Mutating a nanobody against the gliding motility lipoprotein GldH

The target was GldH from Flavobacterium: MKKILFVFAMLLLISCNGKTVYSESGDVPENRWQKADIKTYEFEIDQAATQYEIEVLMSYVYGSQVRPLPLIAEITYPDGQMRSSEFSLEFKNAGEDLGDCSGDFCDIAQKIPTQETLVPGKYKLRLMHNSNEPFVANVLNLGIRVSQLND

The starting nanobody, numbered sequentially along its chain, was: QVQLQESGGGLVQAGGSLRLSCATSTHLDSLSAVAWFRQAPGKEREFVAVLLLLFDRPDYANSVKNRFTISRDNAKNTVYLQMNSLKPEDTAVYYCAASRRRGFKRLLENYDNWGQGTQVTVSS

All structures and outcomes here come from computational prediction, and none was confirmed by experiment.

The first step, Lys105His in the nanobody's CDR3, made predicted affinity fall sharply. The lysine had lain against target Asp100 and formed a salt bridge with it, while its backbone hydrogen-bonded to that of target Cys101. The variant could not be placed reliably, so its contacts are unknown. Histidine is shorter and mostly uncharged, and probably made a poor partner for the aspartate. The starting design remained the template.

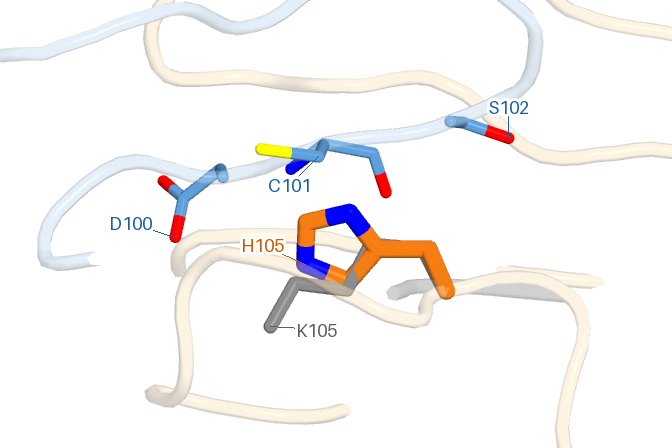
Lys105His laid onto the template's pose near target Asp100, Cys101 and Ser102, with the old side chain gray, the new one orange and target residues blue. The close-ups each come from a single predicted structure, whose polar contacts are dashed; the description keeps to bonds found in a majority of the models.

Phe55Leu, in CDR2, was predicted to bind worse. The phenylalanine had covered a patch of target strands made of Ser25, Leu57, Met58, Ser59, Asp107 and Asn141. Leucine reached only Leu57, Ser59 and Asp107, and nanobody Arg57 lost its hydrogen bond to target Asn141. This broad surface seemed to need more coverage than a smaller aliphatic group could give.

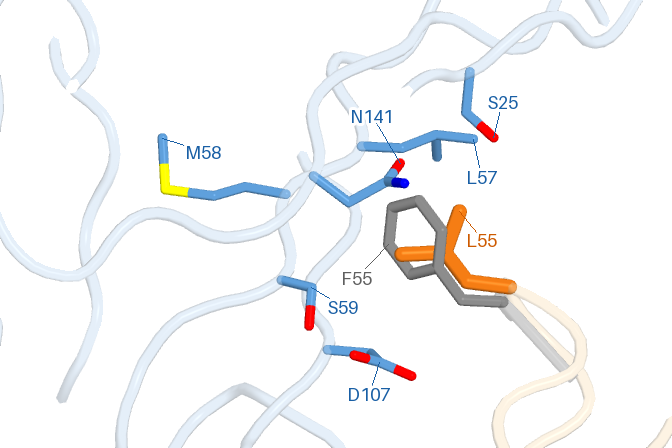
Phe55Leu with target Ser25, Leu57, Met58, Ser59, Asp107 and Asn141.

With Gly103Glu in CDR3, the modelled interface deteriorated badly. The glycine had made backbone hydrogen bonds to target Gly99 and Cys101. Glutamate lost that pairing and brought a negative charge close to target Glu96, and both changes probably hurt. Elsewhere the Arg57 bond to target Asn141 went again, and a new hydrogen bond from nanobody Asp29 to target Thr20 did not make up the difference.

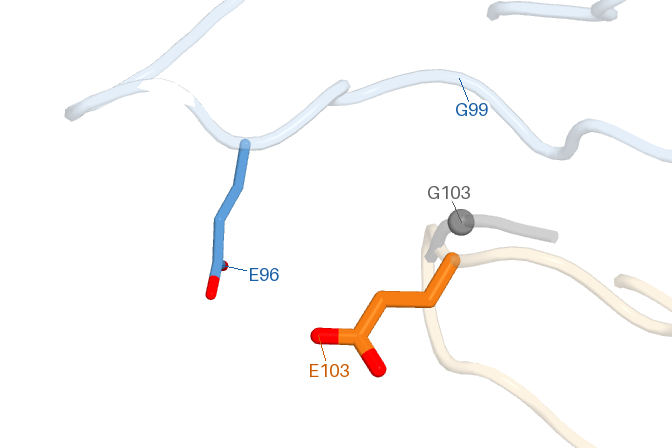
Gly103Glu with target Glu96 and Gly99.

Predicted binding was reduced by Arg106Phe, also in CDR3. The arginine had only grazed target Ser102 and Gly103, and phenylalanine grazed just Ser102, while nanobody Arg57 again let go of target Asn141. Such marginal contacts explain little, although removing a positive charge near an acidic stretch of the target may have mattered.

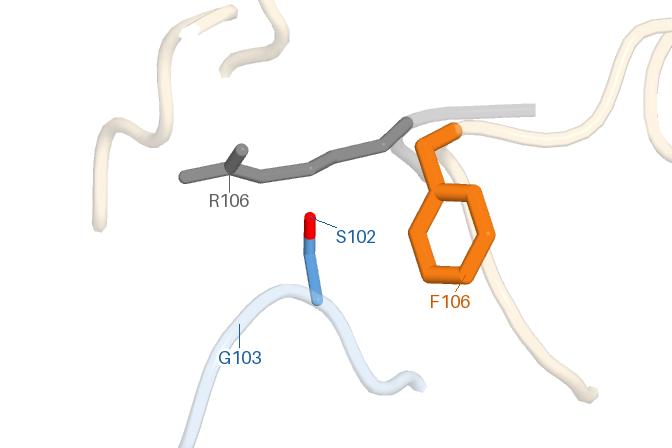
Arg106Phe with target Ser102 and Gly103.

Back in CDR2, Phe55Asn was predicted to destabilize the complex severely. No trustworthy binding arrangement emerged. A small polar amide presumably could not replace the ring's wide contact across target Leu57, Met58 and their neighbours.

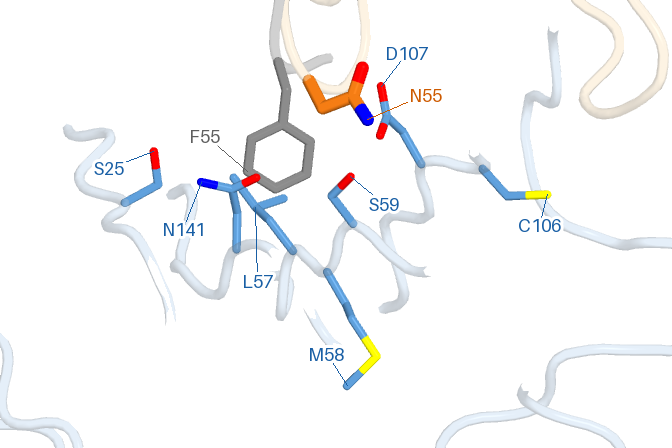
Phe55Asn laid onto the template's pose, with target Ser25, Leu57, Met58, Ser59, Cys106, Asp107 and Asn141.

Phe55His was predicted to bind far worse, and it too left the nanobody's position uncertain. Histidine offers a flat ring, but a smaller and more polar one. Together with leucine and asparagine, it suggested that this patch rewarded both size and hydrophobicity.

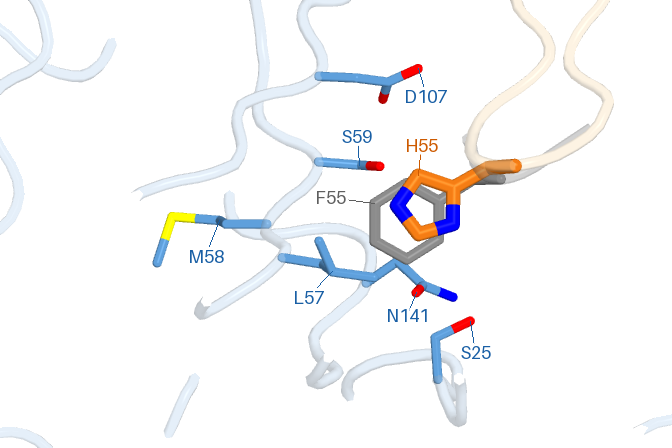
Phe55His with target Ser25, Leu57, Met58, Ser59, Asp107 and Asn141.

After Leu52Phe in CDR2, predicted affinity fell steeply. The leucine had rested on target Ser102, and the ring extended this contact to Asp100 and Cys101. However, nanobody Arg57 lost its hydrogen bonds to target Ser59 and Asn141 and bonded to the backbone of target Phe105 instead. The extra bulk apparently disturbed a well-placed neighbour, at a cost greater than the added contact was worth.

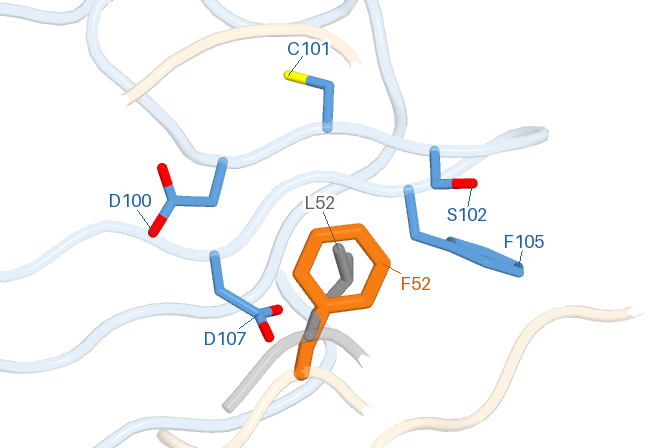
Leu52Phe with target Asp100, Cys101, Ser102, Phe105 and Asp107.

Asp59Glu, further along CDR2, reduced predicted binding. The aspartate had hydrogen-bonded to target Ser102 and to the backbone of target Gly103 in the adjoining loop. Glutamate still touched Ser102 but made neither bond, so its extra methylene probably carried the carboxylate out of position. Nanobody Arg57 also lost target Asn141, while nanobody Asp29 picked up a contact with target Thr20.

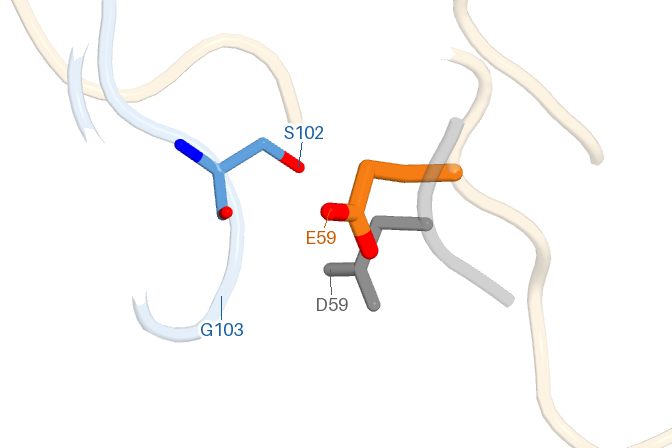
Asp59Glu with target Ser102 and Gly103.

Leu54Tyr, in CDR2, was predicted to destabilize the complex greatly. The leucine had nestled against target Leu57, Asp107, Ile108 and Ala109, a largely nonpolar strand surface. The tyrosine variant gave no dependable model of the complex, but a long, rigid ring may simply have been too large for the site.

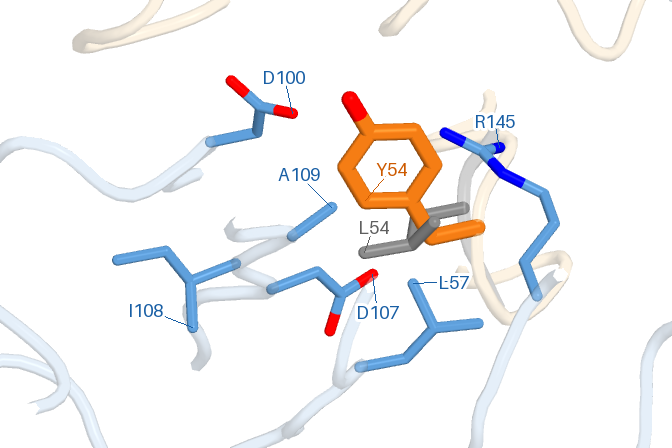
Leu54Tyr with target Leu57, Asp100, Asp107, Ile108, Ala109 and Arg145.

With Leu54Ile, predicted affinity rose. Isoleucine met the same target residues as leucine, namely Leu57, Asp107, Ile108 and Ala109, so the contacts alone do not explain the gain. Its branch lies closer to the backbone, which may have given a snugger fit or a steadier loop. This variant became the template.

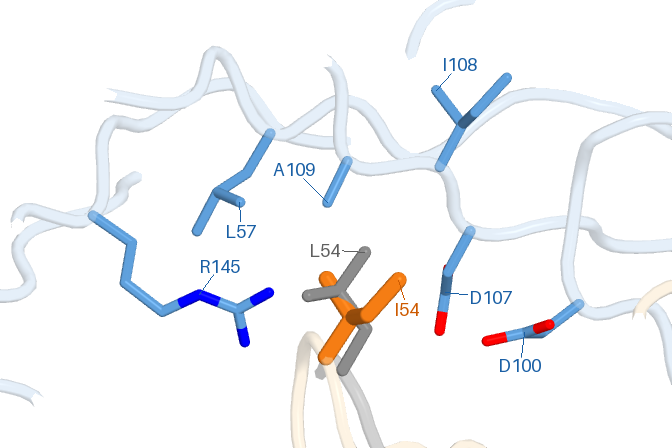
Leu54Ile with target Leu57, Asp100, Asp107, Ile108, Ala109 and Arg145.

The modelled interface improved when Phe104Asn was made in CDR3. The phenylalanine had leaned on target Tyr62 and Cys101, whereas asparagine only brushed Cys101, and nanobody Leu52 gained a contact with target Asp100. The ring was evidently dispensable, and removing it may have let the nanobody settle better against this strand. The template now carried Leu54Ile + Phe104Asn.

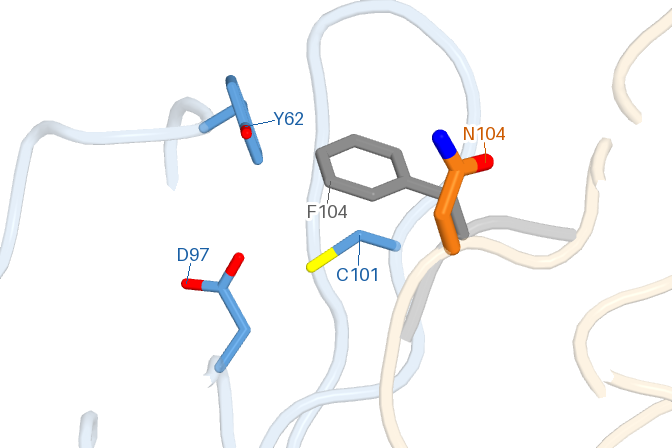
Phe104Asn with target Tyr62, Asp97 and Cys101.

Lys105His, tried again on this template, was predicted to bind worse. This time the variant could be placed: histidine kept the backbone pairing with target Cys101 and stayed against target Asp100, but a hydrogen bond replaced the salt bridge. Nanobody Arg102 formed its own salt bridge to Asp100, and nanobody Leu52 reached Cys101, without making good the loss. The penalty was milder than before, yet both results pointed to a preference for a positive charge at position 105.

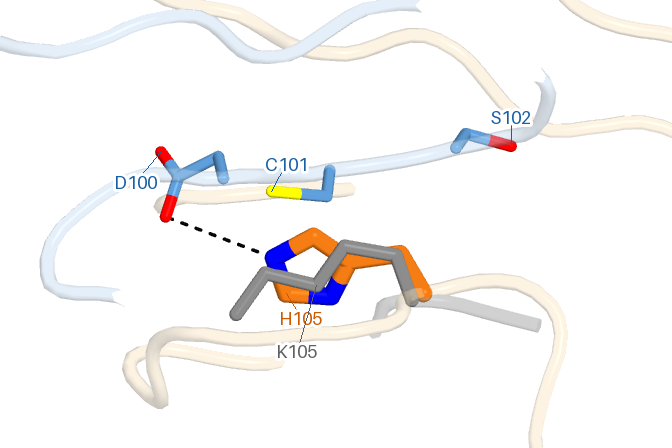
Lys105His with target Asp100, Cys101 and Ser102.

Ile54Gln greatly reduced predicted binding. Glutamine kept contact with target Leu57 and Asp107 and hydrogen-bonded to the backbone of Ile108, but gave up the close nonpolar fit against Ile108 and Ala109. An amide is costly to strip of water, and the new bond probably could not repay that cost and the lost packing.

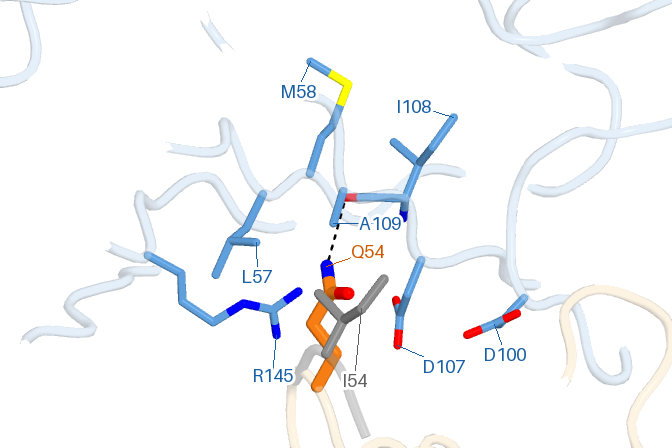
Ile54Gln with target Leu57, Met58, Asp100, Asp107, Ile108, Ala109 and Arg145.

Predicted affinity fell with Ile54Leu, which restored the original residue. The target partners were once more Leu57, Asp107, Ile108 and Ala109 for both isomers. Isoleucine was thus preferred with either phenylalanine or asparagine at nanobody position 104, presumably for its shape, and it stayed in the template.

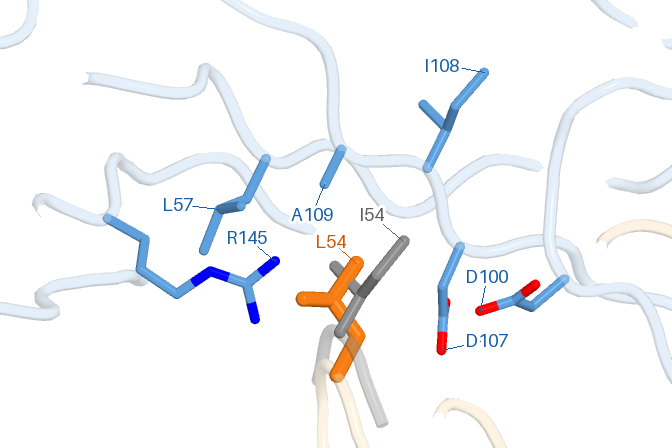
Ile54Leu with target Leu57, Asp100, Asp107, Ile108, Ala109 and Arg145.

The modelled interface deteriorated markedly with Asp59Asn. Asparagine retained the contact and hydrogen bond with target Ser102 but lost the bond to the Gly103 backbone, and nanobody Leu52 slipped away from target Asp100. The amide is about the size of a carboxylate, but is neutral and a weaker acceptor. Since glutamate had also lost ground, the site appeared to need both the charge and the short reach of aspartate.

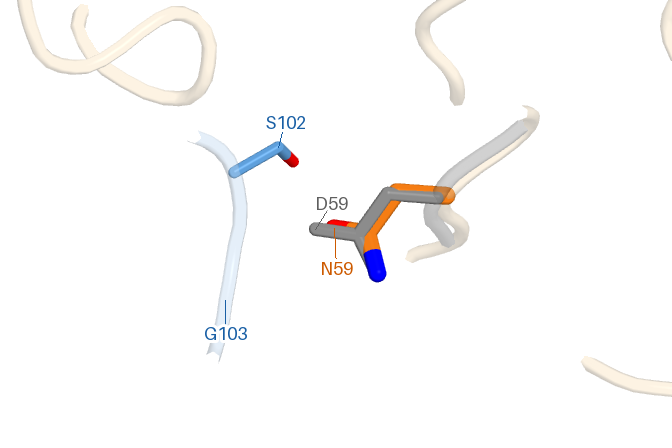
Asp59Asn with target Ser102 and Gly103.

Arg102Gly, in CDR3, was predicted to stabilize the complex. The arginine had lain against target Leu98, while glycine made only glancing contact with target Asp97, Leu98, Gly99 and Asp100. No strong new interaction accounted for the gain. Glycine's freedom may have helped the neighbouring nanobody backbone pair with the target, and the mutation was kept.

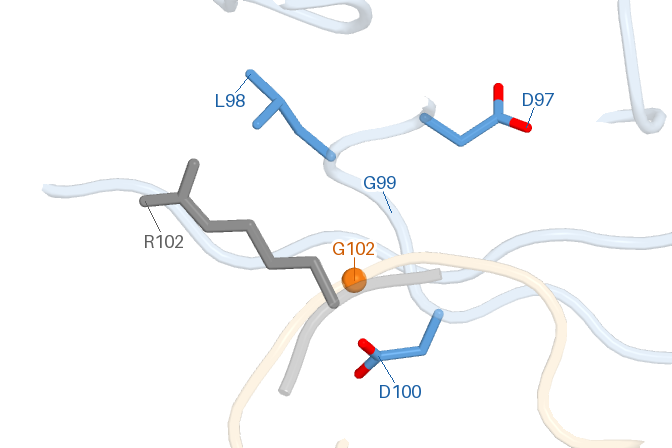
Arg102Gly with target Asp97, Leu98, Gly99 and Asp100.

The best design overall carried Leu54Ile + Arg102Gly + Phe104Asn and was predicted to bind far better than the start, with a confidently modelled interface. Its CDR1 also took part: Thr26 and Asp29 hydrogen-bonded to target Asn17 and Thr20, respectively, and Ser30 rested against Asn17. The bond from nanobody Arg57 to target Asn141, lost in several poorer variants, was absent here too, so it was apparently not essential.

Its sequence was: QVQLQESGGGLVQAGGSLRLSCATSTHLDSLSAVAWFRQAPGKEREFVAVLLLIFDRPDYANSVKNRFTISRDNAKNTVYLQMNSLKPEDTAVYYCAASRRGGNKRLLENYDNWGQGTQVTVSS

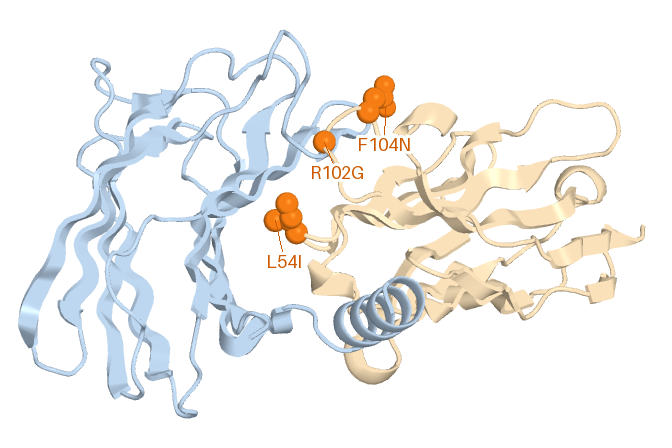
The final complex, with the target pale blue, the nanobody pale orange and the side chains that differ from the start as orange spheres.

Against GldH, the predictions favor a CDR2 that fits the target's strands closely. They favor isoleucine at binder position 54 against target Leu57, Ile108 and Ala109, and a large hydrophobic ring, phenylalanine, at 55 over target Leu57, Met58 and Ser59. Position 52 suited the moderate size of leucine, and 59 the short carboxylate of aspartate for target Ser102 and Gly103. Binder Arg57 was never mutated, but it retained its salt bridge to target Asp107 and its hydrogen bond to Ser59 in the best design.

In CDR3, the predictions favor glycine at 103 for backbone pairing with target Gly99 and Cys101, lysine at 105 for target Asp100, and smaller residues than the originals at 102 and 104. They argue against aromatic bulk at 52, 54 or 106, polar side chains at 54 or 55, a longer or neutral substitute at 59, histidine at 105, and an acidic residue at 103 near target Glu96.